# Interface mutations in a minibinder against a halobacterial CGCGG family rSAM-modified RiPP protein

Target sequence, possibly a single domain of the protein: MASHSHDHGDDHAHGETEPVTDRNHDNSWSANLEKPQYEDDLSLLKRHGIEAVEHTTSGHHVNLVTHKAHGHPEGFLYDALDERFGDEGVEWEYIEQCGCGGHVVRVHVN

Starting binder, 69 residues: QEFTRESALRFLDEIERTAPDSYEAYRALVRVFGGSARLFLRAVFDDEGNFNVDLDEYVAKVKAALAAQ

Predicted complex (target, then binder):
């Protein structure tokens, strides 16, 4: 469901911002949740993190590289993942804070 | 630590064989070469701004950048 419209003439019905990805990933990949748009918008960061997992093919993983402005993802991301996916065969692990400053959470889609 | 074109090319061949994706390859380059690897930061971003350039494409772009120096 679209939450907002922009003045720009884009015909996408995905809310006020572009989605984190327009394609289903049949390889393991990494989603960039460090973009400036996430610095002041934790809700968007969490929504796009969930979208990235939803677009990851079973048998692969996605690294969610979260914006450092929100601190360690254990404080916001794990609950969001658990709420959306529960026992649906999604497991995650914290990897590290990378040299770029972002925190890396690897989400495995089983 | 000792950065030469030859050592960087050998390291890239190892990364291409061992890294699971371009993001891990990028992190490995930054770990070994530090500031010199910053030249390759933009090569890791795909057209959606994610770290999802194909590993072979990423390695080729880095190799091309090394050859241009």
């Amino acid at each position: 469901m679209a939450s907002h419209s922009h003045d720009h003439g884009d015909d996408h019905a995905h809310g006020e911002t572009e989605p984190v990805t327009d394609r289903n990933h049949d390889n393991s990949w990494s989603a960039n949740l460090e973009k400036p748009q996430y610095e002041d918008d934790l809700s968007l960061l969490k929504r796009h993190g969930i979208e990235a997992v939803e677009h990851t093919t079973s048998g692969h993983h996605v690294n969610l590289v979260t914006h450092k402005a929100h601190g360690h993802p254990e404080g916001f991301l794990y609950d969001a993942l658990d709420e959306r996916f529960g026992d649906e065969g999604v497991e995650w692990e914290y990897i590290e804070q990378c040299g770029c400053g972002g925190h890396v959470v690897r989400v495995h889609v089983n | 630590q000792e950065f030469t074109r030859e050592s960087a090319l050998r390291f890239l061949d190892e990364i291409e064989r061992t890294a699971p994706d371009s993001y891990e390859a990028y992190r490995a380059l930054v770990r070994v070469f530090g500031g010199s690897a910053r030249l390759f930061l933009r090569a890791v971003f795909d057209d959606e701004g994610n770290f999802n350039v194909d590993l072979d494409e990423y390695v080729a772009k880095v190799k091309a950048a090394l050859a241009a120096q």

The target site combines a strand surface, including Ser30, Asn32, Val65, Glu96 and Arg106, with loop residues such as Arg23 and His25. The starting binder meets it through helix 2 and a loop containing residues 46–52. All structures and outcomes here are computed predictions, with no binding measurements behind them. Every mutation is in the binder, and each round is compared with the working design, the best so far.

## The binder loop and its flanking helices

In round 1, p.Glu24Asp + p.Asp47Gly + p.Asn52Gly far outperforms the start in silico and becomes the working design. On helix 2, Asp24 keeps the salt bridge to target Arg106, while loop residue 47 loses its bridge to target Arg23. Position 52 trades contacts with target His25 and Trp29 for backbone hydrogen bonds to Arg23 and Ser30. The pose shifts, and binder Glu57 now pairs with target Arg23. Glycine's flexibility may permit the backbone pairing, but no mutation is tested alone.

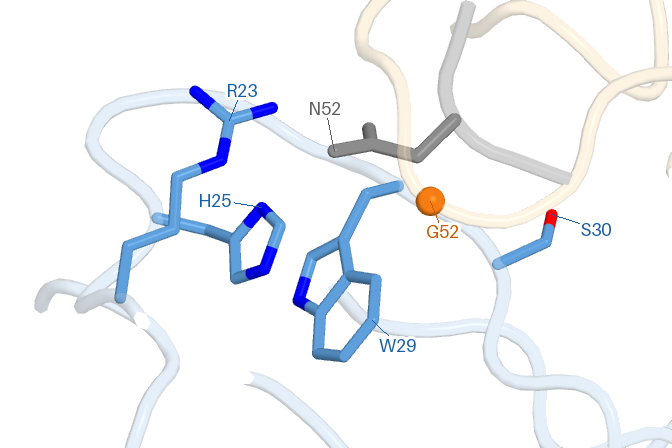
Binder p.Asn52Gly (old side chain gray, new residue orange) with target Arg23, His25, Trp29 and Ser30 (blue). Dashes in these pictures mark polar contacts in a single prediction; the discussion ignores those that don't recur across predictions.

Round 2, p.Phe51Asp, gives a poorer predicted binder. The loop's phenylalanine lies against target Ser30, Ala31, Asn32 and Val65. Aspartate retains only Asn32 from this patch, and its new backbone-directed hydrogen bond there and salt bridge to target Lys35 apparently cannot replace the nonpolar packing.

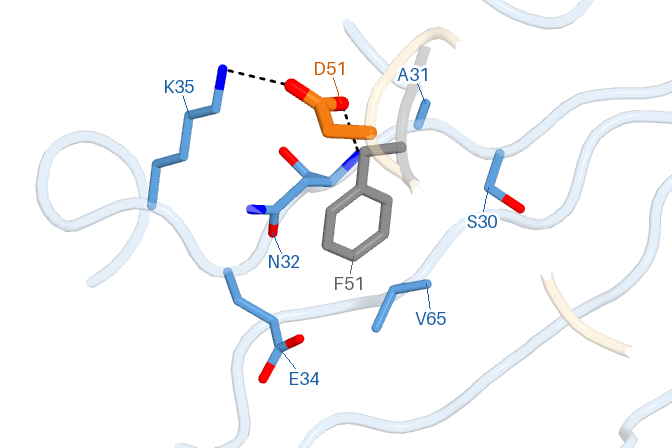
Binder p.Phe51Asp with target Ser30, Asn32, Lys35 and Val65.

Round 3 combines p.Phe51Asn + p.Asp54Ser + p.Leu55Ser and underperforms severely in silico. It removes the Phe51 ring and shortens side chains that rest on target Asn27 (position 54) and graze Ser28 (position 55). The variant cannot be placed reliably, so its contacts are unknown.

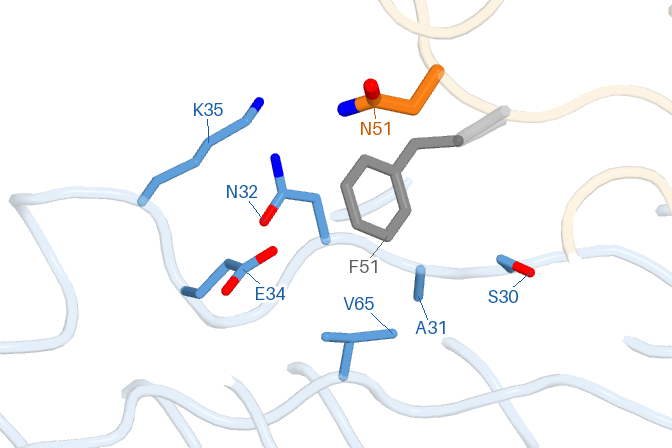
Binder p.Phe51Asn, laid onto the earlier pose, with target Ser30, Asn32 and Val65.

With p.Tyr23Lys + p.Phe51Tyr + p.Val53Leu, round 4 yields a far poorer predicted binder, again of uncertain placement. In the working design, Tyr23 hydrogen-bonds to target Glu96 and leans on Val104. The variant removes that ring, adds a hydroxyl at 51 and enlarges the lightly contacting Val53, and these effects cannot be separated.

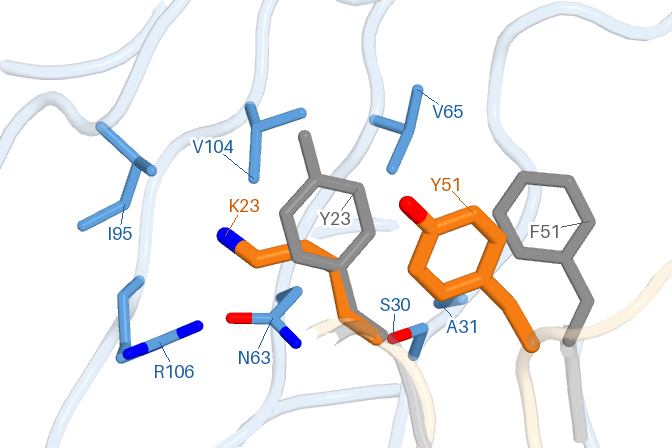
Binder p.Phe51Tyr + p.Tyr23Lys, laid onto the earlier pose, with target Ser30, Val65 and Val104.

Round 5, p.Asn50Tyr, outperforms the working design in silico and is carried forward. This loop position switches from hydrogen bonding with target Ser30 to packing against it. The ring plausibly extends the contact surface provided by its neighbour, binder Phe51.

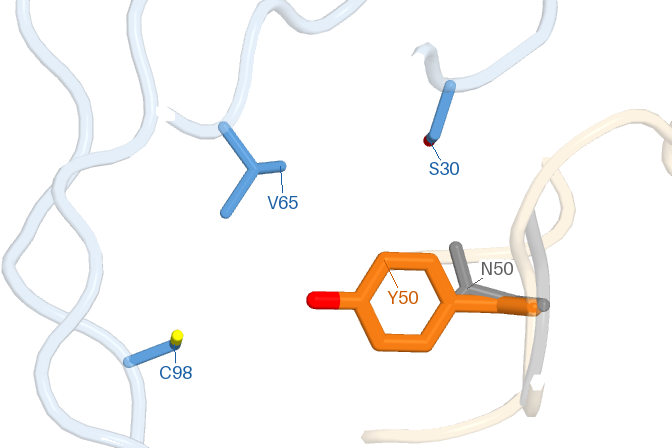
Binder p.Asn50Tyr with target Ser30, Val65 and Cys98.

In round 6, p.Pro20Asp + p.Gly52Ala + p.Leu55Phe falls far behind in silico. Position 20 stays peripheral, and Phe55 on helix 4 gains a backbone hydrogen bond with target Ser28. Ala52, however, loses glycine's bonds to target Arg23 and Ser30. Even a methyl group may disfavor the loop conformation needed, although the other mutations could contribute.

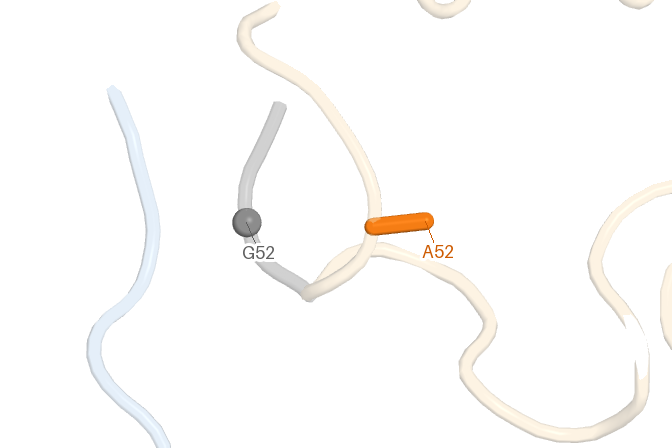
Binder p.Gly52Ala, with the old binder laid onto the new pose and no target residue near enough to draw.

## Helix 2 and the preceding loop

Round 7, p.Asp21Pro, produces a much poorer predicted binder. Asp21 sits against target Ser28 and His61, hydrogen-bonds to His61 and Asn63, and forms a salt bridge with Arg106. With proline, no dependable pose emerges, probably because it lacks the carboxylate that suits this polar site and also constrains the backbone.

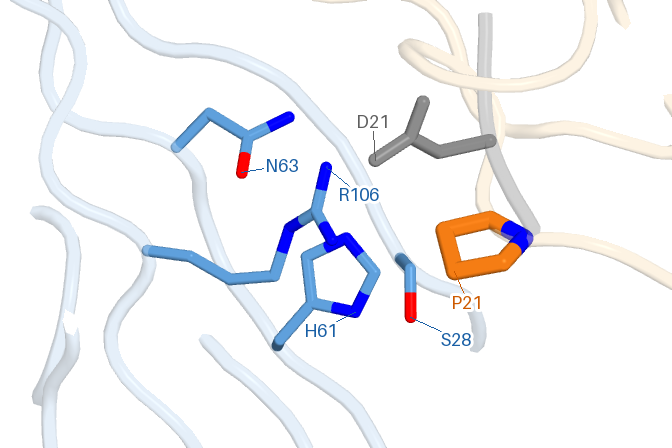
Binder p.Asp21Pro with target Ser28, His61, Asn63 and Arg106.

The p.Tyr23Asn mutation of round 8 underperforms in silico. Tyrosine reaches target Glu96 and Val104, whereas asparagine only brushes target Ser30 and Asn63. A short amide seems unable to combine hydrogen bonding and packing as the longer phenol does.

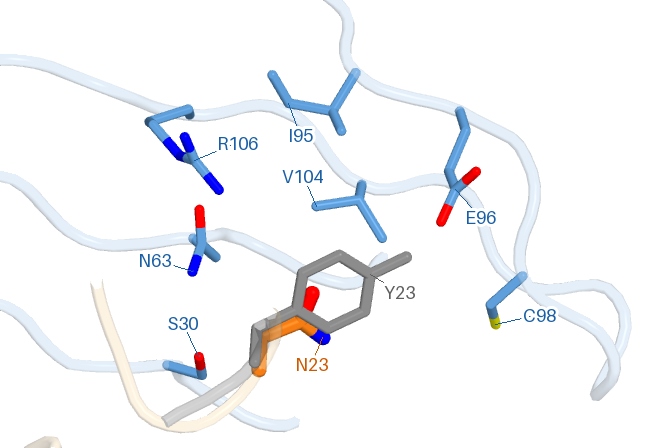
Binder p.Tyr23Asn with target Ser30, Asn63, Glu96 and Val104.

## Around target Ser30 and the adjoining loop

Round 9 introduces p.Tyr50His, a poorer predicted binder than the working design. Histidine hydrogen-bonds to target Ser30, as asparagine does, in place of tyrosine's packing. Both comparisons suggest that broad contact is worth more here than a polar bond.

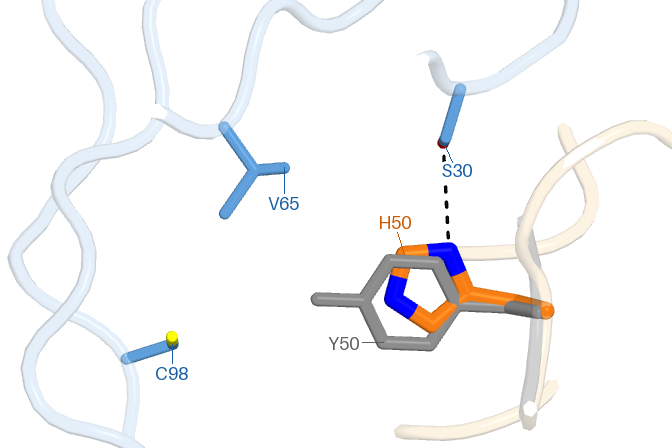
Binder p.Tyr50His with target Ser30, Val65 and Cys98.

In round 10, p.Val53Thr underperforms by a wide margin in silico. Valine only skims the target, while threonine pairs its backbone with target Ser30. Meanwhile, binder Tyr50, Phe51 and Gly52 lose contacts with target Ser30, Ala31 and Arg23, respectively. A polar group of similar size thus appears to rearrange the loop at its neighbours' expense.

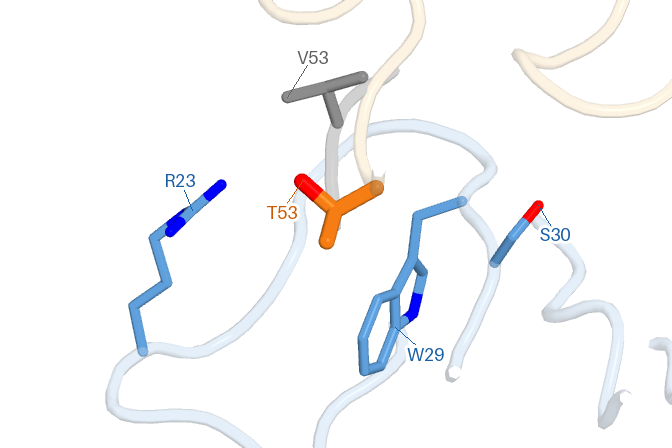
Binder p.Val53Thr with target Arg23, Trp29 and Ser30.

Round 11 tests p.Phe51Asn alone, and the result is a far poorer predicted binder. Asparagine touches target Asn32 but gives up Ser30, Ala31 and Val65. This mutation is therefore sufficient for a large loss without its partners from round 3.

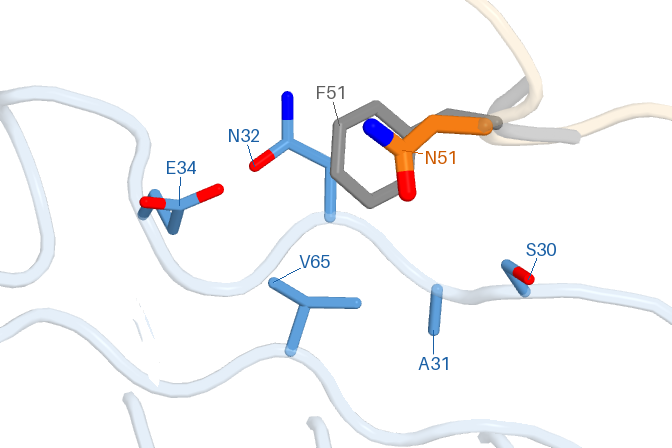
Binder p.Phe51Asn with target Ser30, Ala31, Asn32 and Val65.

Round 12, p.Asp54Gln, underperforms in silico. Glutamine keeps this loop position against target Asn27 and adds a hydrogen bond to target Asp26, so the contacts do not explain the decline.

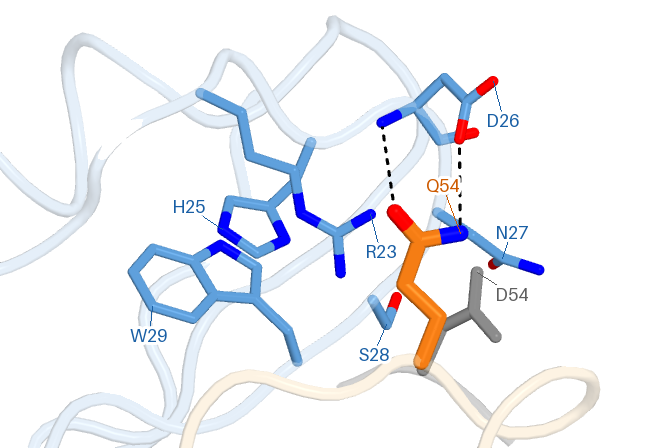
Binder p.Asp54Gln with target His25, Asp26 and Asn27.

In round 13, p.Arg27Lys + p.Phe51Leu + p.Asp54Glu roughly matches the working design in silico and is not adopted. Lys27 on helix 2 preserves the salt bridge to target Glu96. Leu51 still covers target Ser30, Asn32 and Val65, though not Ala31, suggesting that an aliphatic side chain can serve. Glu54 adds hydrogen bonds to target His25 and the Asp26 backbone, while binder Gly52 loses its bond to target Arg23. Gains and losses may offset each other.

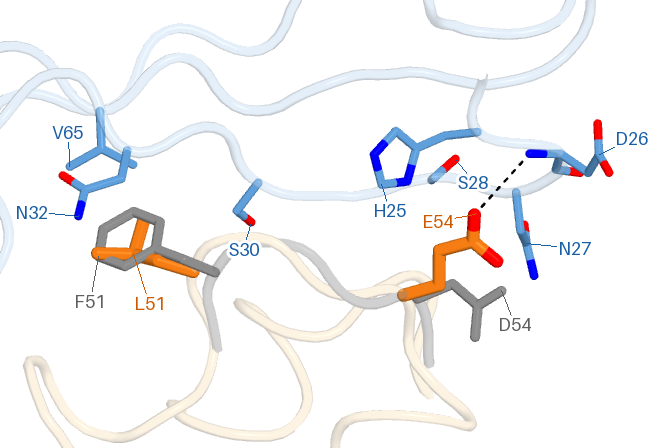
Binder p.Phe51Leu + p.Asp54Glu with target His25, Asp26, Ser30, Asn32 and Val65.

With p.Phe51Ser, round 14 gives a much poorer predicted binder. Serine contacts target Ser30 and Asn32 but no longer Ala31 or Val65. Aspartate and asparagine also miss Val65 while leucine reaches it, which points to the value of this hydrophobic contact.

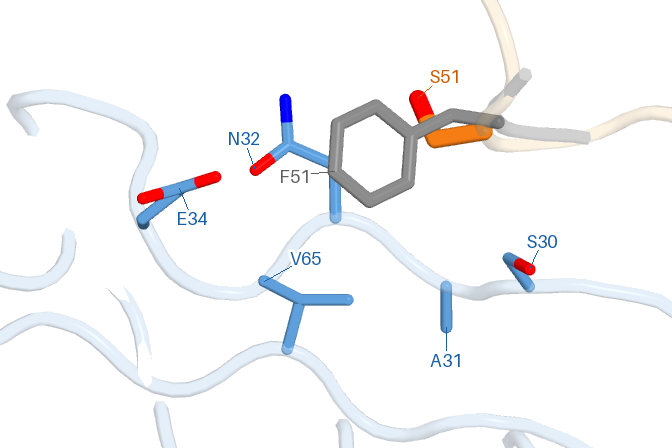
Binder p.Phe51Ser with target Ser30, Ala31, Asn32 and Val65.

Round 15, p.Asp54Asn + p.Leu55Phe + p.Glu57Lys, greatly underperforms in silico. Asn54 gains hydrogen bonds to target His25 and Asp26, and Phe55 pairs its backbone with target Ser28, which binder Asp21 no longer rests against. Charge reversal at 57, on helix 4, removes the salt bridge to target Arg23. That is a plausible cause, but p.Leu55Phe, shared with round 6, is another.

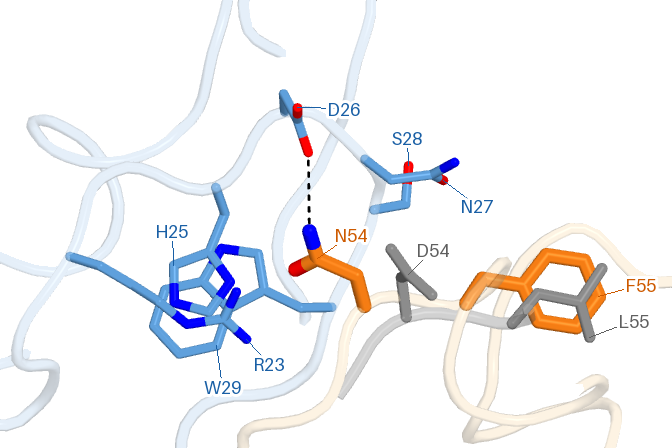
Binder p.Asp54Asn + p.Leu55Phe with target His25, Asp26, Asn27 and Ser28.

In round 16, p.Tyr50Arg makes a far poorer predicted binder. Arginine forms a salt bridge with target Glu34 but abandons the packing against target Ser30. The charge pair seems a poor exchange for the ring.

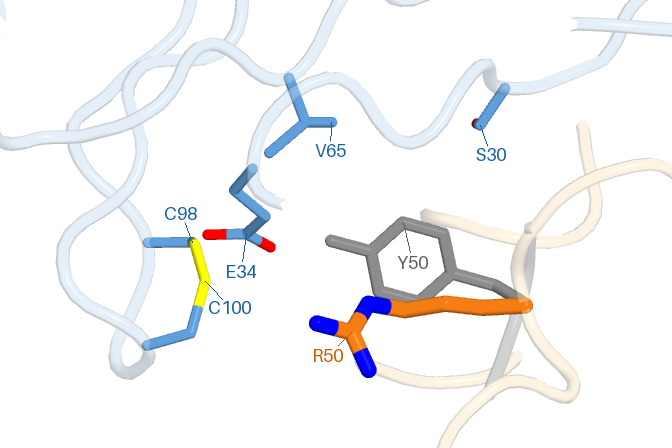
Binder p.Tyr50Arg with target Ser30, Glu34 and Val65.

## The complete interface

The best design is that of round 5, carrying p.Glu24Asp + p.Asp47Gly + p.Asn50Tyr + p.Asn52Gly. It far outperforms the start in silico, and its interface is predicted with confidence.

Final sequence: QEFTRESALRFLDEIERTAPDSYDAYRALVRVFGGSARLFLRAVFDGEGYFGVDLDEYVAKVKAALAAQ

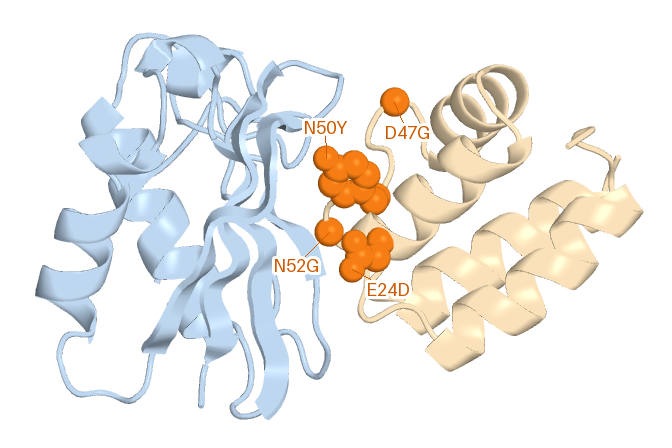
The final complex, with the target pale blue, the binder pale orange and side chains that differ from the start as orange spheres.

The predictions favor a binder loop lying closely along target Ser30: tyrosine at 50 for packing, a large hydrophobic residue at 51 that reaches target Val65, and probably glycine at 52 for backbone pairing. Valine is preferred to threonine at 53, and aspartate to glutamine at 54.

Around this loop, they favor binder Asp21 at the polar site formed by target His61, Asn63 and Arg106, and binder Tyr23 spanning target Glu96 and Val104. Acidic binder residues at 24 and 57 complement target Arg106 and Arg23, and a basic one at 27 complements target Glu96, although none of these pairs is tested alone.

The predictions disfavor small polar residues at binder positions 23 and 51, proline at 21, and histidine or arginine at 50. Ala52, Phe55 and Lys57 are suspect, but only on evidence from combined mutations. On this surface, a new hydrogen bond or salt bridge generally does not repay the modelled loss of packing at binder positions 50 and 51.